The binder covers a mixed surface on a BlaI/MecI/CopY family transcriptional regulator from Actinomycetota. On one side, a helix presents tyrosine, threonines and methionine next to a charged patch. On the other, strands expose leucine and tryptophan beside a loop that carries an arginine.

Target sequence: MPILGDLEHAVMDVLWARPAPTPVRDVHEELAQGREIAYTTVMTVLDRLAKKGVVARELDGRAWLYRPARSRLDLYVATITDALEGLTEEERAEVLGRVAAASPVV

Starting minibinder, 74 residues: SELDELFYRLFAQLMDYIDENVGDSPSDIRKFERFLNNKEVQNLFLGFQETESEEEIIQIFARIKEIFEEIRSQ

In silico complex, binder last:
């Protein structure tokens, strides 16, 4: 499971916050409130996330509608699991324990 | 509809073509950023949603591909 870059995370945050499949224009409008970003950049990121299986898409007329194919927690679990690949069971447990002990309660 | 089907076929072909031809070098990345930030390209992708003409859809995709190729050759 590949690690998501900052922009990919921002796109996923928009999709996870929405109850229904979302067209590119709506994702772009939300992201554009907080940054300069081209419509075509958002479109390309969504296409690549779909190819990775992170989002699913369906057609509604001429619009691709996107929705998460994975929950936020599932994606974090997959990312952490990949990062821990190659560790023994004991080493994995120690790393996870240390991460839990280091995390702030916020 | 047949018009929606044409749109999605050409869109899929264009996105696959771009993915297959964008490079990984710093120069290629800068060229791709220039393509994505090009105002004409952005307007062409937005125009797909409002056209009712098969001929116009074909011309829009052809023009986007032309711009992509032009920027790559620079």
């Amino acid at each position: 499971m590949p690690i998501l870059g900052d922009l990919e995370h921002a796109v996923m945050d928009v999709l996870w916050a929405r109850p229904a499949p979302t067209p590119v224009r709506d994702v772009h409008e939300e992201l554009a409130q907080g940054r300069e970003i081209a419509y075509t950049t958002v479109m390309t990121v969504l296409d690549r996330l779909a190819k990775k299986g992170v989002v699913a898409r369906e057609l509604d007329g001429r619009a691709w509608l996107y929705r998460p194919a994975r929950s936020r927690l599932d994606l974090y679990v997959a990312t952490i699991t990949d990062a821990l690949e190659g560790l023994t069971e004991e080493e994995r447990a120690e790393v996870l324990g240390r991460v839990a002990a280091a995390s702030p309660v916020v | 509809s047949e018009l929606d089907e044409l749109f999605y076929r050409l869109f899929a072909q264009l996105m696959d073509y771009i993915d297959e031809n964008v490079g990984d070098s710093p120069s290629d990345i800068r060229k791709f950023e220039r393509f994505l930030n090009n105002k004409e390209v952005q307007n062409l992708f937005l125009g797909f949603q409002e056209t009712e003409s098969e001929e116009e859809i074909i011309q829009i995709f052809a023009r986007i591909k032309e711009i992509f190729e032009e920027i790559r050759s620079q």

The structures and binding effects are all model predictions, and experiments might show otherwise. Each mutant is made from, and compared with, the baseline, meaning the best design so far. Residues belong to the binder unless identified as the target's.

## F48I

F48, in helix 3, hydrogen bonds through its backbone to target R62. When F48I is modeled, the complex is about as stable as before. Isoleucine keeps the same bond, which suggests that the ring adds little here. The starting design remains the baseline.

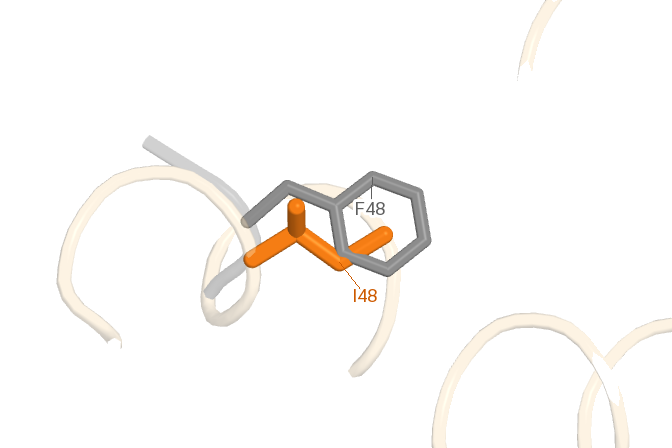
F48I, with no target residue near enough to draw; close-ups show the old side chain in gray, the new one in orange and target residues in blue. Throughout, dashed lines are the polar contacts of just the one model drawn; a bond that most other predictions lack is treated as absent in the text.

## A12N

A12N puts an amide on helix 1, where alanine has no steady contact with the target. Predicted binding is essentially unaffected. The asparagine only grazes target R57, apparently too lightly to matter, and the change is set aside.

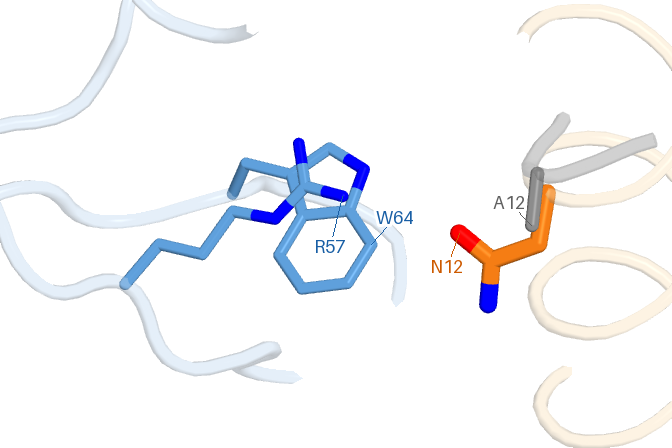
A12N with target R57 and W64.

## L36S+E50G

L36, in helix 2, rests against target T40 and makes a backbone hydrogen bond to it, while E50, in helix 3, just brushes target R62. Under L36S+E50G, the interaction is expected to be disfavoured. The binder can no longer be placed reliably, so there are no new contacts to read. Lost leucine packing or a helix loosened by glycine could each be responsible.

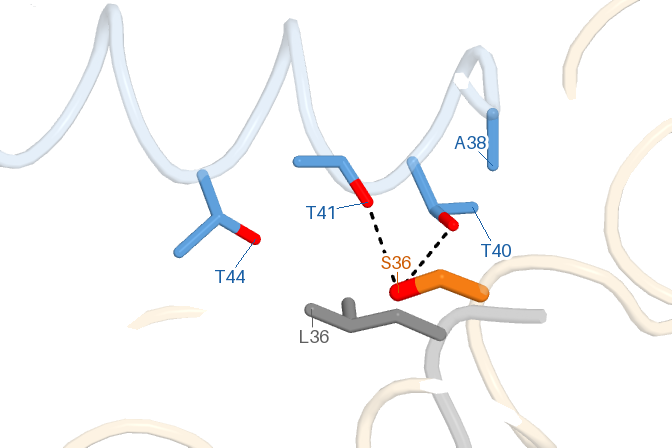
L36S with target A38, T40, T41 and T44.

## L3Y+M15Q

Both positions are in helix 1, with L3 against target R62 and M15 across target M43 and D47. Modeling L3Y+M15Q gives a destabilized complex, with no dependable binding geometry. A polar amide may be a poor substitute for methionine at the interface, although the bulkier residue at position 3 could also contribute.

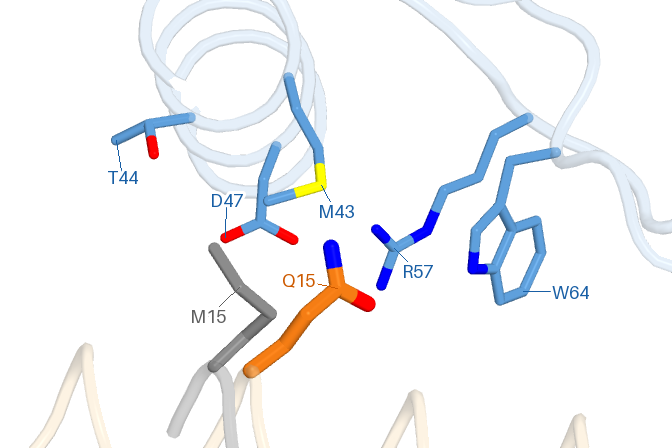
M15Q with target M43, T44, D47, R57 and W64.

## L36S

Here L36S is examined alone, removing the leucine that sits on target T40. Predicted binding is diminished, and the binder's placement is again uncertain. Serine is therefore enough to do harm without E50G. Since it could still offer a backbone hydrogen bond, the likely loss is leucine's nonpolar bulk.

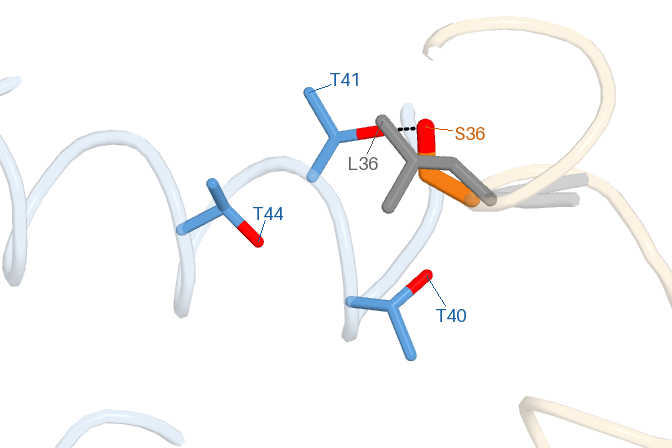
L36S with target T40, T41 and T44.

## D4E+F11Y

In helix 1, D4 touches target G61 and forms a salt bridge with target R62, and F11 lies against target M43 and W64. With D4E+F11Y, the computed interaction is less favourable, and no convincing arrangement emerges. Both changes are conservative, an extra methylene and an extra hydroxyl, and this pairing cannot tell us which is costly.

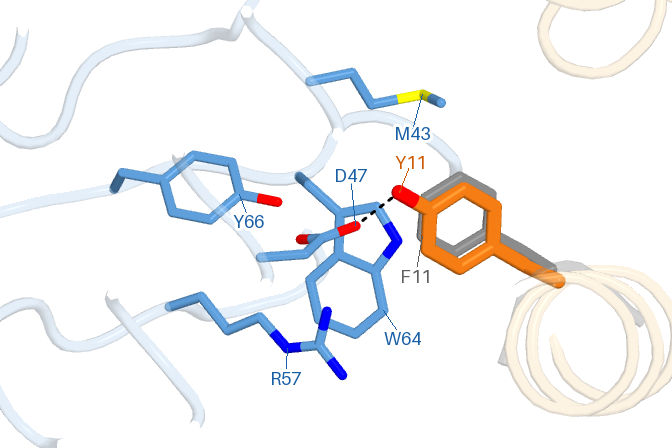
F11Y with target M43, D47, R57, W64 and Y66.

## Y8D

Y8, in helix 1, covers L59 and W64 on the target's strands. When Y8D is modeled, the complex is destabilized and its geometry becomes unclear. Aspartate is probably too short to replace that packing, and it would hold a charge close to two nonpolar side chains.

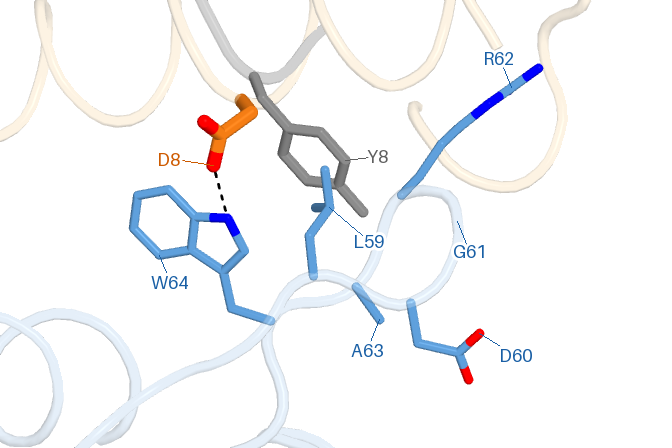
Y8D with the target segment from L59 to W64.

## F7Y+N38S

F7, in helix 1, leans on target R62, whereas N38 lies in a loop with no lasting target contact. Predicted binding is enhanced by F7Y+N38S, which becomes the baseline.

Y7 still leans on the arginine, and S38 stays off the interface. D4 shifts its packing from target G61 to R62, F32 reaches target R48, and Q42 leaves target T40 and hydrogen bonds to the backbone of target Y39. Tyrosine is a plausible partner for arginine, but an indirect effect of the loop change cannot be excluded.

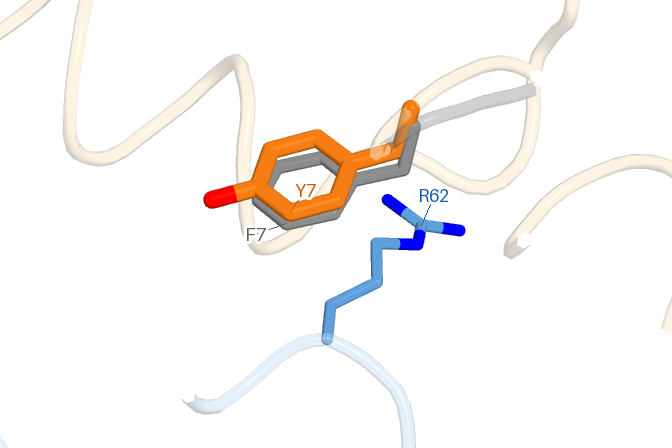
F7Y with target R62.

## Q42Y

Q42, in helix 3, now lies against target Y39 and hydrogen bonds to its backbone. Under Q42Y, the interaction is predicted to be disfavoured. Tyrosine keeps the packing but loses the bond. L36 picks up target T41, while F32 comes away from target T44 and R48 and D4 stops packing against target R62. The glutamine amide probably helps seat the binder in a way the ring cannot.

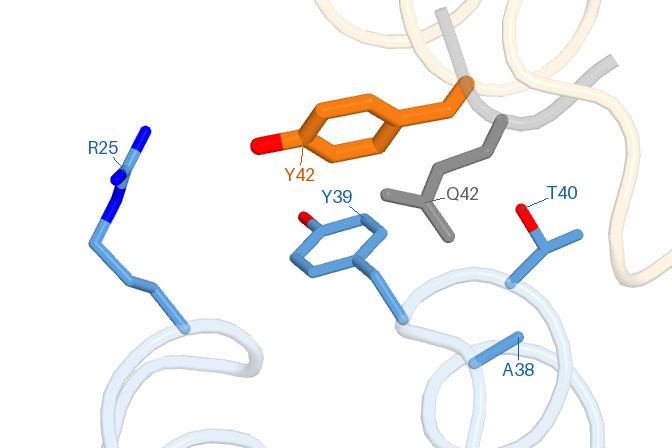
Q42Y with target R25, A38, Y39 and T40.

## Y7F+F11Y

This pair removes the hydroxyl from Y7, beside target R62, and adds one to F11, beside target M43 and W64. The modeled complex is destabilized by Y7F+F11Y.

Both rings keep their partners, and F7 also reaches target L59. However, D4 and Q42 slip back to their starting contacts, and Q49 loses a backbone hydrogen bond to target R62. That reversal hints that the Y7 hydroxyl supports the baseline's seating, though neither change is isolated.

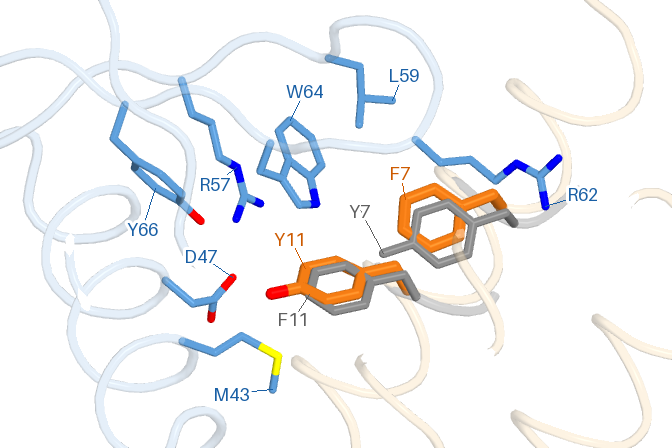
Y7F and F11Y with target M43, D47, R57, L59, R62, W64 and Y66.

## V22M+F45Q

V22 is a loop residue in glancing contact with target R48, and F45, in helix 3, presses on target T40 and M43. Predicted binding is greatly diminished by V22M+F45Q, leaving no trustworthy pose. Loss of the aromatic ring is the more obvious suspect, but the methionine's share is unknown.

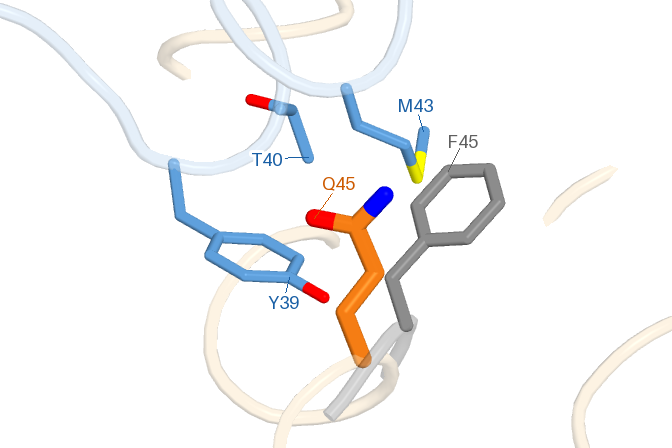
F45Q laid onto the earlier design's pose, with target Y39, T40 and M43.

## F45K

F45K changes only the ring that covers target T40 and M43. The interaction is expected to be strongly disfavoured, and the binder again finds no well-defined position. Together with the glutamine mutant, this suggests that the threonine methyl and the methionine need a broad nonpolar partner, which a flexible chain with a polar tip cannot supply.

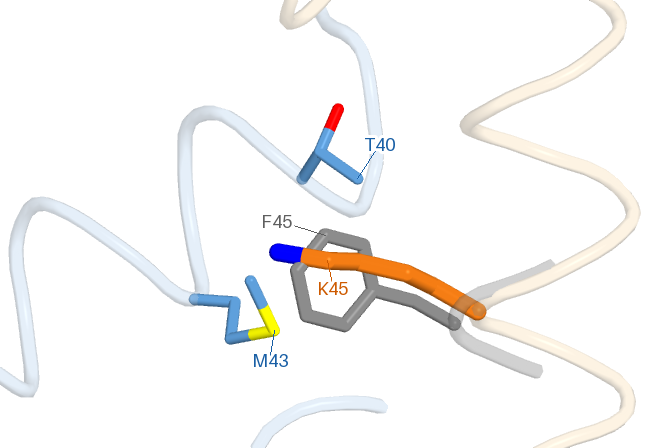
F45K laid onto the earlier design's pose, with target T40 and M43.

## Y8E

Y8E puts glutamate in place of the tyrosine over target L59 and W64. When it is modeled, the complex is stabilized, and Y8E joins F7Y+N38S in the baseline.

E8 keeps both contacts. Y7 gains target L59 and M15 gains target T44, although D4 and F32 lose packing against target R62 and R48, respectively, and L36 loses its backbone bond to target T40. Glutamate's extra methylene may let it pack while holding the charge farther out than aspartate can. The two acids were tried on different baselines, so length may not be the whole explanation.

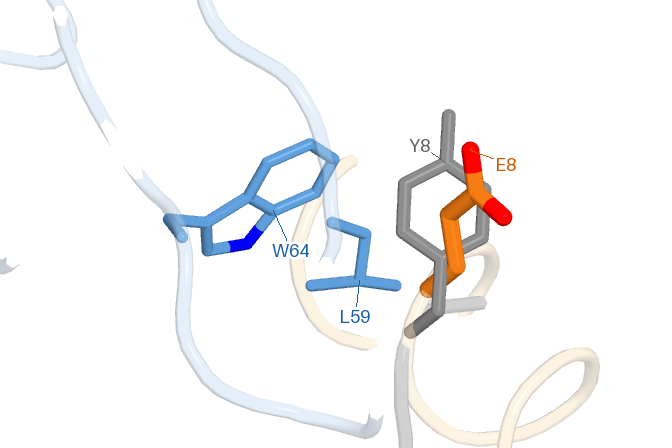
Y8E with target L59 and W64.

## Y7R+E50R

Y7 now spans target L59 and R62, and E50 sits at the fringe of the same arginine. Computed binding falls sharply with Y7R+E50R, and no reliable placement remains. Two new positive charges near target R62 would plausibly repel it, on top of the lost ring packing, but the two changes cannot be weighed separately.

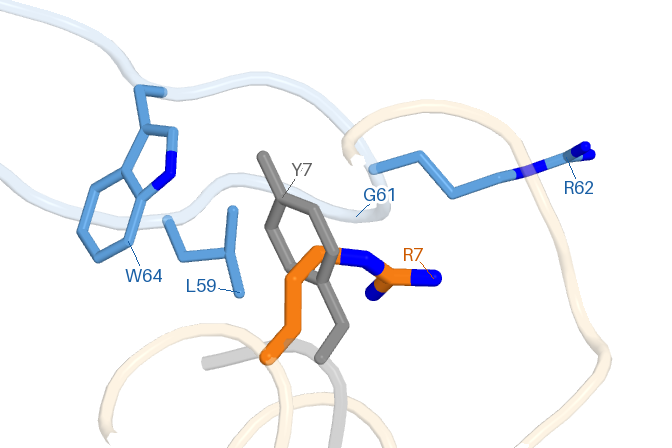
Y7R with target L59, G61, R62 and W64.

## F11Y

F11Y now comes alone, adding a hydroxyl to the ring against target M43 and W64. Under this variant, the interaction is predicted to be favoured, and the change is carried forward.

Y11 keeps both partners. Around target R62, T51 gains a hydrogen bond, while Q49 loses its backbone bond and E52 its salt bridge. These exchanges do not clearly explain the gain. Both earlier mutants containing Y11 had F7 and Y8, so their losses may reflect either the accompanying change or those different neighbours.

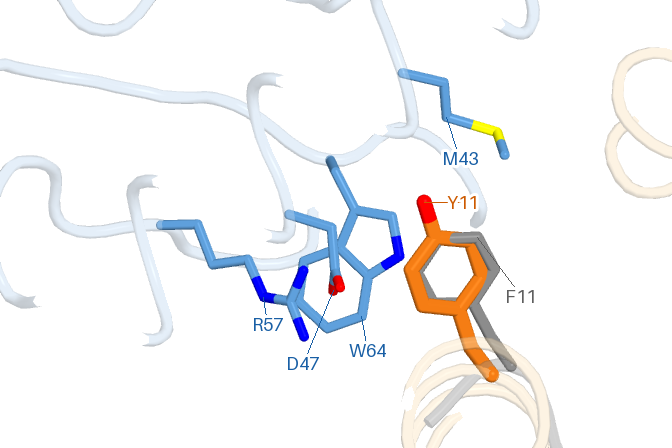
F11Y with target M43, D47, R57 and W64.

## M15V

M15 stretches across M43, T44 and D47 on the target helix. When M15V is modeled, the complex is severely destabilized and has no dependable geometry. Valine is shorter, and its branched side chain is less suited to a helix. Methionine's long, flexible, nonpolar reach seems to be what matters, which also fits the earlier mutant containing M15Q.

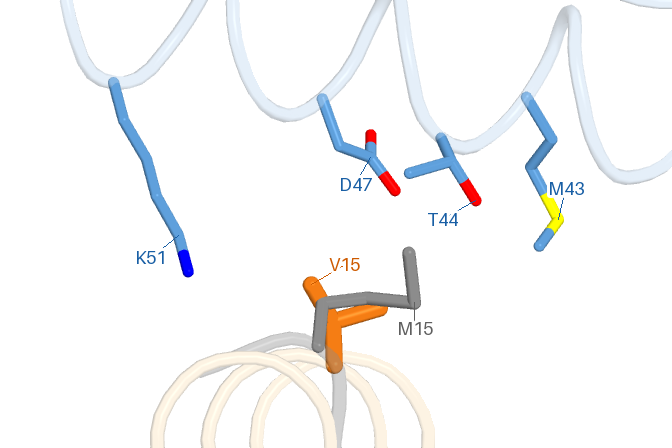
M15V with target M43, T44, D47 and K51.

## A12N+F48I

Here A12N and F48I are combined. A12 still has no steady partner, and F48 has its backbone bond to target R62. Predicted binding is enhanced, and both changes enter the baseline.

N12 now hydrogen bonds to target R57, I48 preserves the backbone bond, and Q49 gains a hydrogen bond to target Y39. Y11 lets go of target M43, and T51 loses its recently gained bond. Each change was neutral on the starting design, so either they cooperate or the intervening changes make one of them useful, perhaps by bringing the asparagine within reach of the arginine.

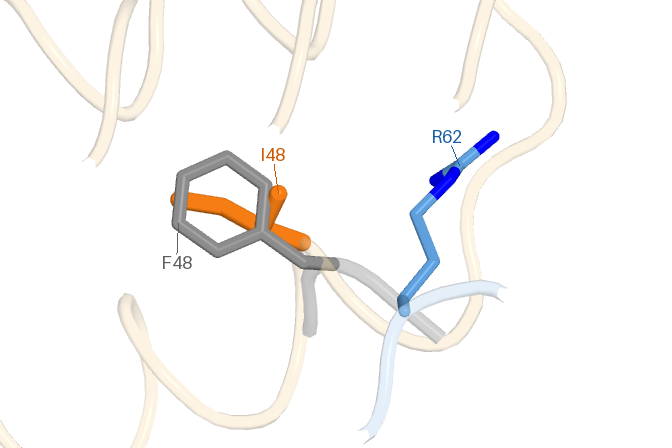
F48I with target R62.

## T51E

T51, in the loop after helix 3, makes a backbone hydrogen bond to target R62. Under T51E, the interaction is expected to be about the same. Glutamate keeps that bond and forms no new salt bridge, so the backbone appears to do the work here. The baseline retains threonine.

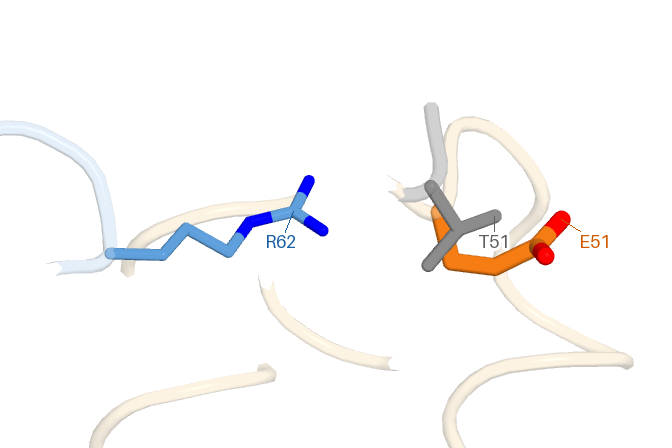
T51E with target R62.

## Y11F+I48E

Y11 rests on target W64, and I48 holds target R62 through its backbone. Modeling Y11F+I48E gives a greatly destabilized complex whose arrangement is uncertain. Removing the hydroxyl undoes an earlier gain, and a charge at position 48 may disturb nonpolar packing within the binder that phenylalanine and isoleucine both support. Either could contribute, and neither change is kept.

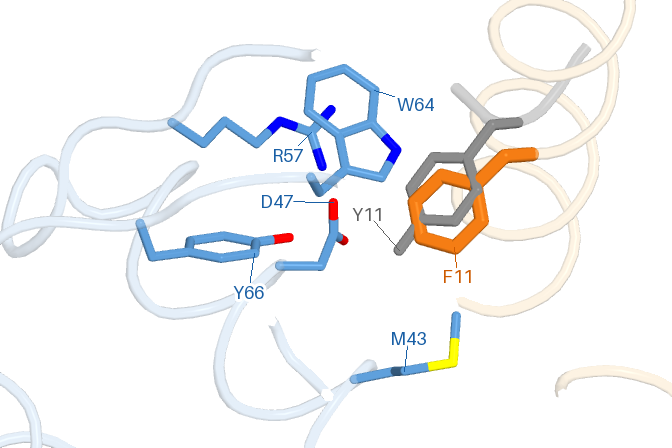
Y11F with target M43, D47, R57, W64 and Y66.

## What the target wants

The best design carries F7Y+Y8E+F11Y+A12N+N38S+F48I. Its interface is modeled with confidence, and it is predicted to bind far better than the start.

Final sequence: SELDELYERLYNQLMDYIDENVGDSPSDIRKFERFLNSKEVQNLFLGIQETESEEEIIQIFARIKEIFEEIRSQ

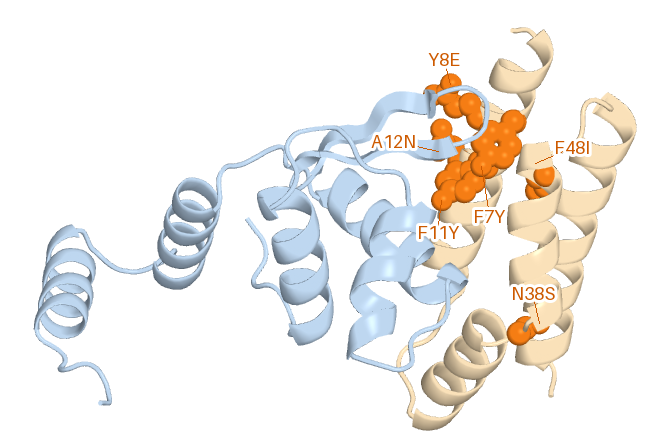
The final complex, with the target in pale blue, the binder in pale orange and side chains that differ from the start as orange spheres.

Against the target helix, the predictions favour substantial nonpolar side chains: methionine at binder position 15 across target M43, T44 and D47, leucine at 36 on target T40 and T41, and phenylalanine at 45 on target T40 and M43. Glutamine is preferred to tyrosine at 42, beside target Y39, which L46 and Q49 also contact. D16 and D19 form modeled salt bridges to target K51, and D19 to target R48 too, though neither acid was varied.

Along the target's strands and loop, the favoured combination is tyrosine at 7 against target L59 and R62, glutamate at 8 over target L59 and W64, tyrosine at 11 on that tryptophan, and asparagine at 12 bonded to target R57. Target R62 is also held by a salt bridge from D4 and by the backbones of positions 48 and 51. The designs that fare well keep a nonpolar residue at 48, while 51 accepts threonine or glutamate.

The predictions argue against shortening the side chains at 15 and 36, a polar or charged residue at 45, aspartate at 8, and a pair of arginines near target R62. The preferences at 11, 12 and 48 emerge only in particular combinations, so those positions are best judged together with their neighbours.